Side-chain swaps in a minibinder against a Thoeris anti-defense 2-like domain-containing protein

The binder covered a patch of strands, loops and a little helix on its target, a Thoeris anti-defense 2-like domain-containing protein. This surface mixed aromatic rings and valines with polar side chains and accessible backbone. All structures and binding outcomes here came from computation, and none was measured in an experiment.

Target sequence: MTFSKAFEEVKHGKAMRLPQWNKDVSIKAQYPDEHSKMTAPYLYVESRFGRVPWKETNIELFSNDWEVVNDG

Starting binder, 90 residues: GPVKLEAEIIEVKKDNTVTVRVRANRELPPDLVILYRSVLDGVPLSLPGAGRPEGDEATDTFKAKNFDAVEVTLWDSDLRKLAATRARRQ

Modelled complex:
Amino acid sequence: MTFSKAFEEVKHGKAMRLPQWNKDVSIKAQYPDEHSKMTAPYLYVESRFGRVPWKETNIELFSNDWEVVNDG
Amino acid sequence: GPVKLEAEIIEVKKDNTVTVRVRANRELPPDLVILYRSVLDGVPLSLPGAGRPEGDEATDTFKAKNFDAVEVTLWDSDLRKLAATRARRQ
Repeated sequence: MTFSKAFEEVKHGKAMRLPQWNKDVSIKAQYPDEHSKMTAPYLYVESRFGRVPWKETNIELFSNDWEVVNDG
Repeated sequence: GPVKLEAEIIEVKKDNTVTVRVRANRELPPDLVILYRSVLDGVPLSLPGAGRPEGDEATDTFKAKNFDAVEVTLWDSDLRKLAATRARRQ
């Protein structure tokens, strides 16, 4: 699916990934809460080792190979 | 002082399996995250994998093709970038 379609699912609590990534690597959204220092939502890379802010590339944004997964 | 990284692509197999070795200038907490991203002609392409330090080193394996370097970044649990380096393909 396109980035745009996958991103809509991510905004509703799912994760997205590209098929060539290691299987534990996906993109998720973090939303601010009343205790958060962040004032806006952001996308991050989830892995079995932790999370890293996602800095997207044009190759990723224009890909049509996105997959939605239910857990991150 | 600041964390410094060195990285080396130690193997690229015919099936596009890539192994990267990372070394730091000090022992690192095991809760840090290492992120790998393929690069071509200075342009970041995609993020094939992640890792974790084991002491002052890490070795991680992922799939990548059509690249000339791997970008390696190190992150803490507060999502701050602590260091960055690139390993060039031979």

In the starting model, binder strand 4 ran past target W21, N22, T57 and E60, while binder V33, L35 and W75 gathered around target V52. Each design was compared with the baseline, meaning the best binder up to that point.

L45Y, in binder strand 4, was predicted to bind far worse. The leucine had hydrogen-bonded through its backbone to target T57, and with tyrosine the binder could not be placed reliably. Tyrosine has the same backbone groups, so its larger ring may have been hard to accommodate.

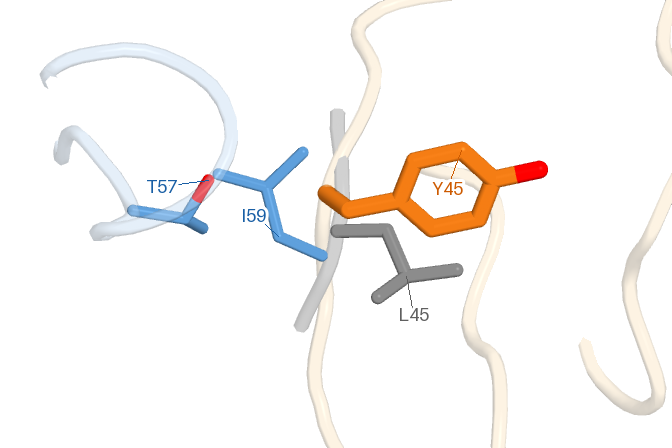
L45Y beside target T57 and I59, with the old side chain gray, the new one orange and target residues blue. Only one of the repeated predictions is pictured each time, with dashes for its possible hydrogen bonds; some don't hold up in repeat predictions, and the text doesn't count them.

Further along that strand, L47H was expected to reduce affinity sharply. Leucine had rested against target W21 and V45, its backbone bonded to E60. Histidine left no dependable model of the complex, suggesting that a polar ring suited this greasy spot poorly.

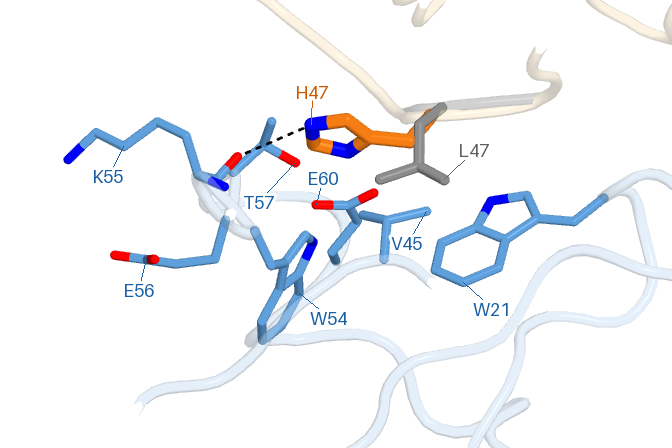
L47H among target residues including W21, V45 and E60.

The loop swap L79G was predicted to bind better and became the baseline. Leucine had lain against target Y42, R51 and P53, whereas glycine only grazed P53. Elsewhere, binder R37 gained a salt bridge to target E60 and binder P44 met target T57, although binder S46 lost its hydrogen bond to E60. A more flexible loop may have let the binder settle differently.

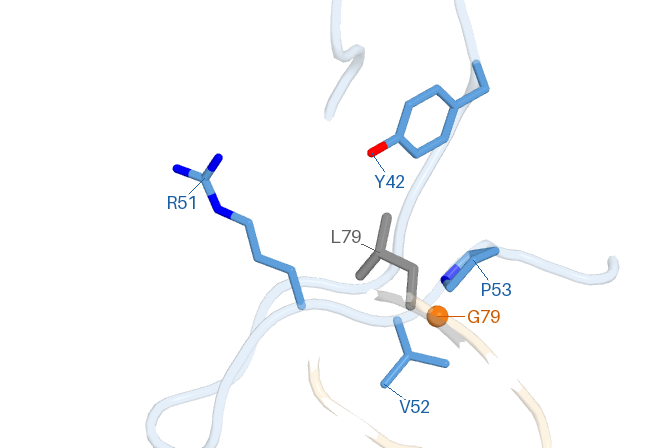
L79G near target Y42, R51, V52 and P53.

S46K, in strand 4, was predicted to be very harmful. Serine had hydrogen-bonded to target W21, and the lysine design found no convincing binding position. A long, positively charged side chain may have fitted badly here, even with target E60 nearby.

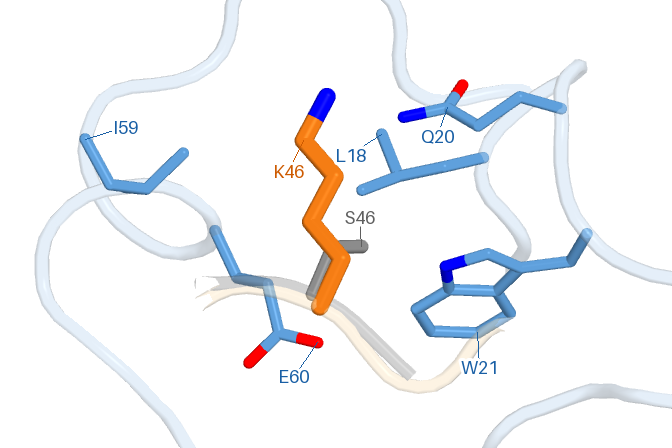
S46K with target L18, Q20, W21, I59 and E60.

A large loss of affinity was expected from L35I in strand 3. Leucine had reached target V45 and V52, but isoleucine kept only V52. Binder P44 also left target T57, and the backbone bond between binder P48 and target N22 disappeared. Branching closer to the backbone probably spoiled the fit despite the similar hydrophobicity.

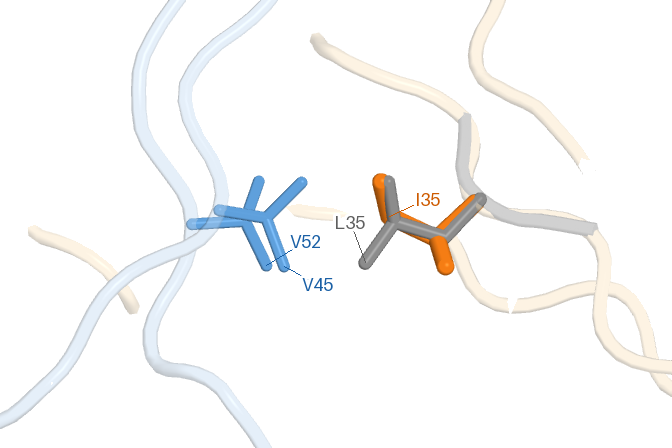
L35I facing target V45 and V52.

The strand 5 design F62G was predicted to bind much worse. Both residues only skimmed target N22, and binder P44 lost its contact with target T57. These small changes explained little; glycine may instead have weakened the binder's own strand.

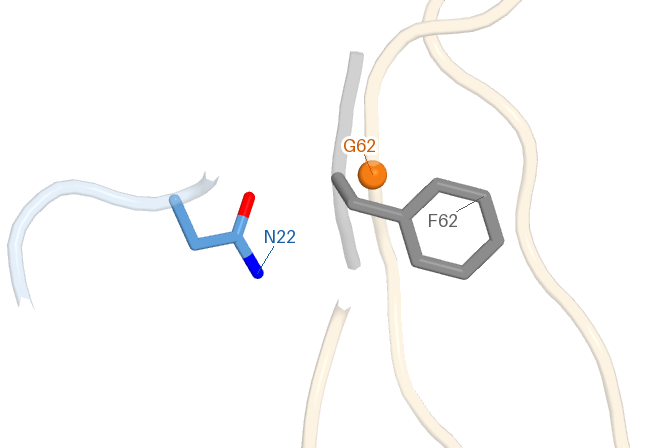
F62G next to target N22.

E6R, in strand 1, was predicted to be harmless but brought no gain and was not kept. Neither side chain held a lasting contact with the target, which probably explained the indifference to charge.

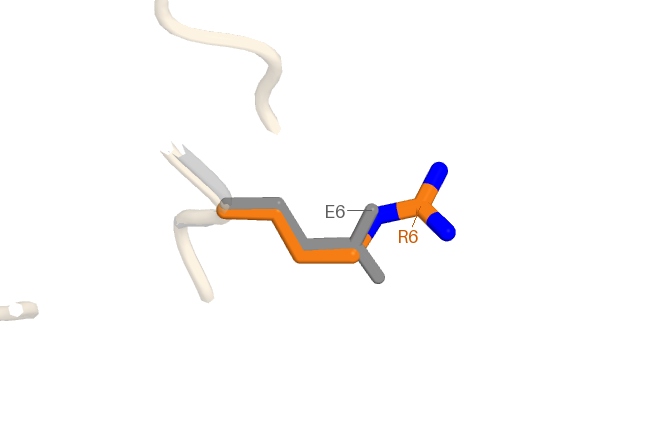
E6R, with no target residue close enough to draw.

With V33F in strand 3, predicted affinity fell steeply. Valine had nestled against target F49, G50 and V52, while phenylalanine left the binder's placement uncertain. The site probably had too little room for a ring.

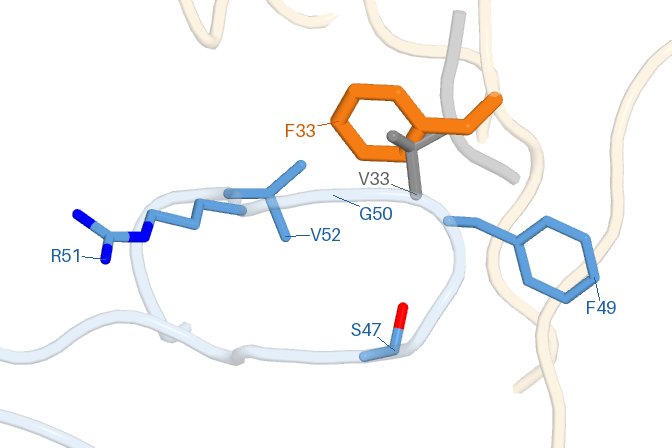
V33F against the target stretch from S47 to V52.

R52W, in a binder loop, was expected to reduce affinity greatly. Like arginine, tryptophan leaned on target F49, and it added a hydrogen bond to that residue's backbone, while binder P44 came away from target T57. The contacts did not account for so large a drop.

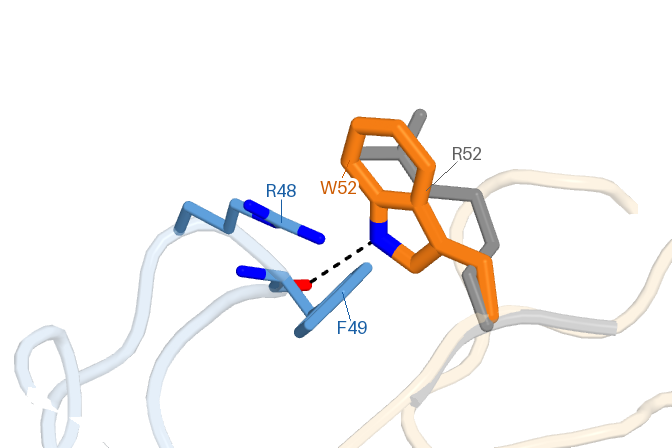
R52W alongside target R48 and F49.

G79Y was predicted to bind about as well as the baseline, so glycine stayed. Tyrosine covered target Y42, R51, V52 and P53, and binder S46 regained its bond to target E60. In exchange, binder L35 lost target V45, binder R37 its salt bridge and binder P44 its contact with target T57. The loop could evidently hold a large residue, but gains and losses seemed to cancel.

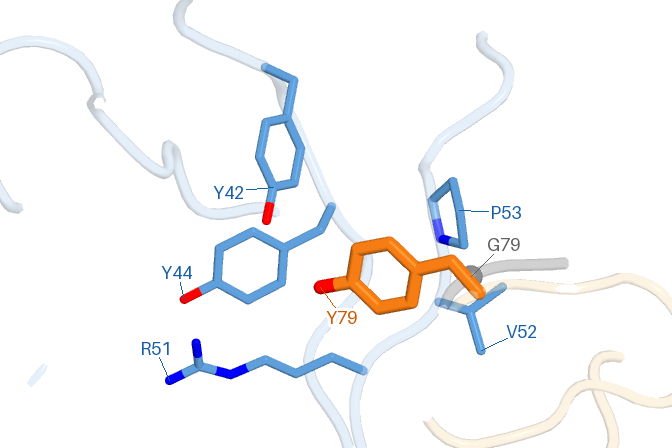
G79Y with target Y42, Y44, R51, V52 and P53.

In strand 4, G49F was predicted to be severely harmful. Glycine had just brushed target N22 and V25, and phenylalanine yielded no trustworthy complex. A rigid, bulky ring may have crowded this target loop.

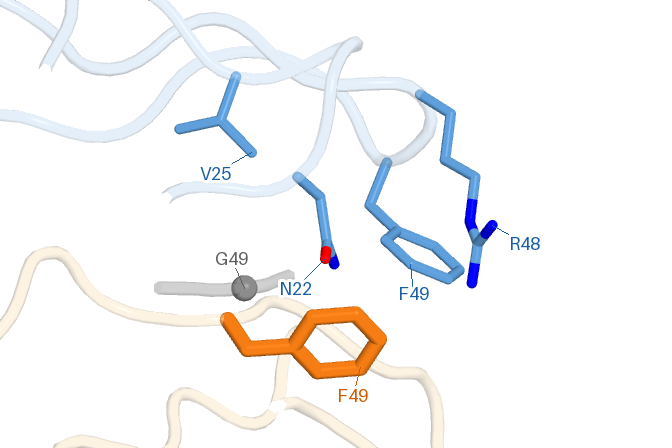
G49F near target N22, V25, R48 and F49.

The neighboring swap P48A was expected to enhance affinity and joined L79G in the baseline. Alanine retained the backbone-to-backbone hydrogen bond with target N22, and binder L47 gained contact with target V25. Binder R37 and P44 stopped resting on target T57, and the salt bridge to E60 was lost. Removing proline's constraint may have let the strand lie more comfortably.

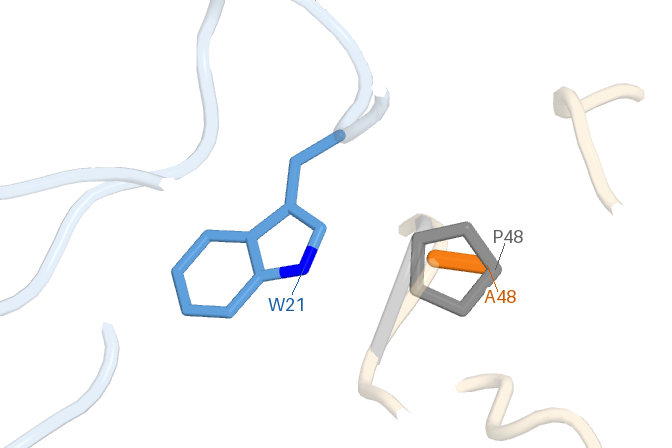
P48A beside target W21.

P44Y, also in strand 4, was predicted to bind far worse. Tyrosine, like proline, hardly reached target T57. Binder S46 gained packing and a hydrogen bond with target E60, but binder A48 lost its backbone bond to target N22, suggesting an unfavorable shift of the strand.

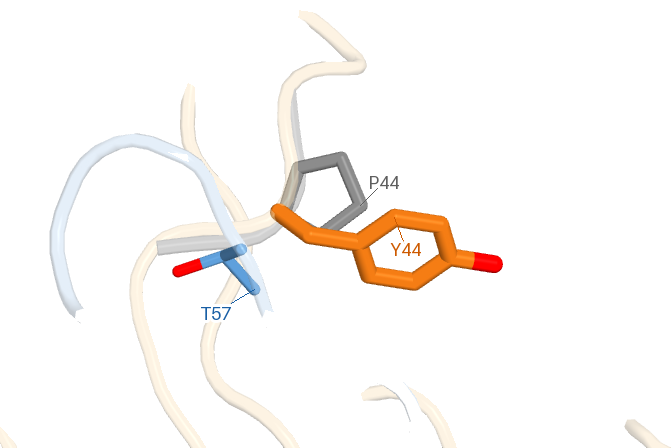
P44Y next to target T57.

F62D was expected to reduce affinity. Aspartate turned a glancing contact with target N22 into a hydrogen bond, while binder T61 lost its backbone bond to that residue. Binder R37 recovered its packing on target T57 and its salt bridge, and binder S46 bonded to target Q20. Since glycine had also fared poorly, phenylalanine may have been supporting the binder's fold.

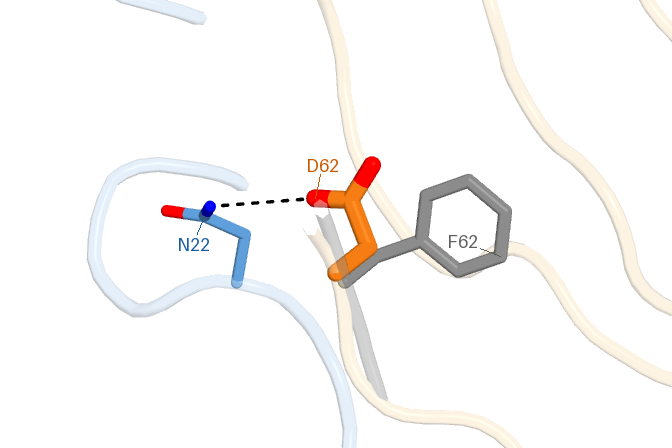
F62D beside target N22.

Together, P44A and S46N were predicted to be very harmful. Alanine remained at the fringe of target T57, asparagine kept the hydrogen bond to target W21, and binder R37 regained its salt bridge to target E60. The contacts offered no explanation, and neither swap could be blamed alone.

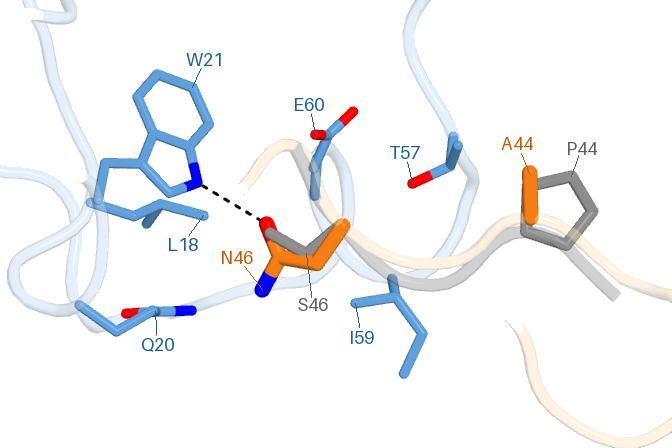
S46N and P44A with target residues including W21, T57 and E60.

Pairing S46Y with G49M left predicted binding about unchanged, and the baseline stood. Tyrosine gave up the bond to target W21 for one to Q20 and spread over L18, Q20, I59 and E60, while methionine met target N22. Binder L45 reached target I59 and binder R37 recovered its T57 packing and salt bridge, but binder T61 lost its bond to N22. Larger residues thus fitted, without net benefit.

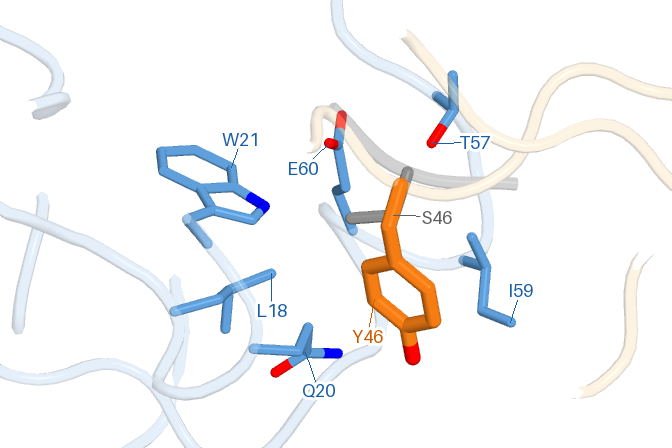
S46Y among target L18, Q20, W21, T57, I59 and E60.

The design combining S46T and G49A was predicted to bind better, and both swaps were carried forward. Threonine kept the bond to target W21 and added packing and a hydrogen bond with target E60. Alanine settled against target N22, while binder L47 lost target V25. Each swap added a methyl group that plausibly tightened the fit, but their contributions could not be separated.

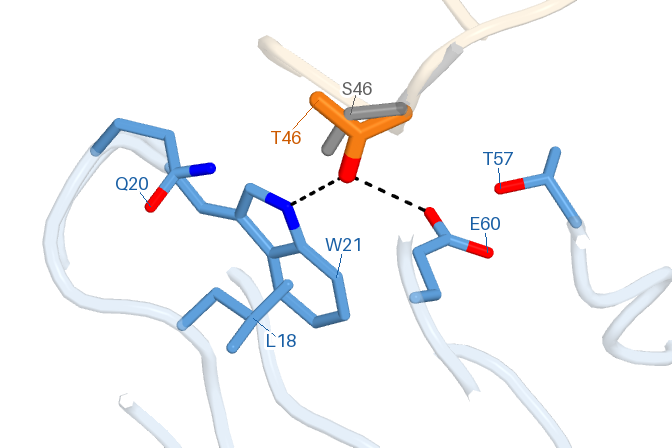
S46T with target L18, Q20, W21, T57 and E60.

K4R, in strand 1, was expected to leave affinity essentially where it was and was not adopted. Both residues are positively charged, and neither engaged the target consistently.

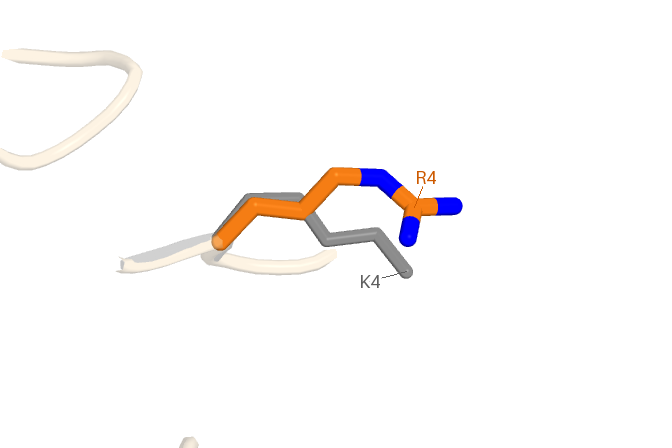
K4R, with no target residue within drawing range.

The best design overall carried S46T, P48A, G49A and L79G. It was predicted to bind far better than the start, with a confidently modelled interface.

Final binder: GPVKLEAEIIEVKKDNTVTVRVRANRELPPDLVILYRSVLDGVPLTLAAAGRPEGDEATDTFKAKNFDAVEVTLWDSDGRKLAATRARRQ

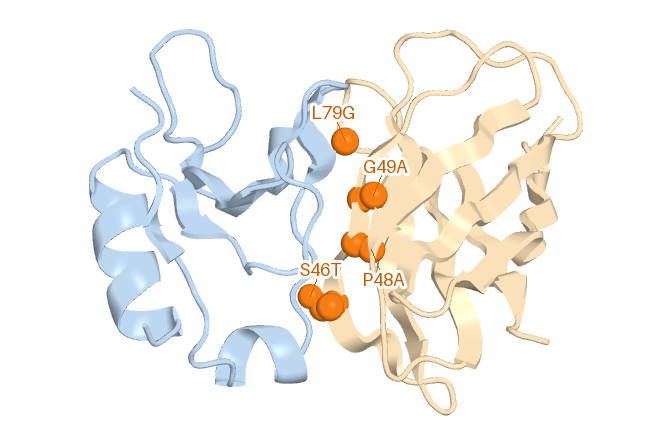
The final complex, with the target pale blue, the binder pale orange and side chains that differ from the start as orange spheres.

For this target, the predictions favored closely fitted hydrophobic side chains: binder V33 on target F49, G50 and V52, binder L35 on target V45 and V52, and binder L47 on target W21 and V45. Arginine was preferred to tryptophan at binder position 52, against target F49. Binder W75 covered target V52 and P53 but was never varied.

The favored polar contacts ran largely through backbone, from binder L45 to target T57, binder L47 to target W21 and E60, and binder A48 and T61 to target N22. Binder R37 bonded to the backbone of target K55, and its salt bridge appeared dispensable. Small residues did best along strand 4, with alanine at 48 and the pairing of threonine at 46 with alanine at 49. Glycine and tyrosine served comparably at 79.

The predictions argued against aromatic rings at binder positions 33, 44, 45 and 49, isoleucine at 35, lysine at 46, histidine at 47, the P44A and S46N pair, and giving up F62. They rewarded close fit more reliably than added contact.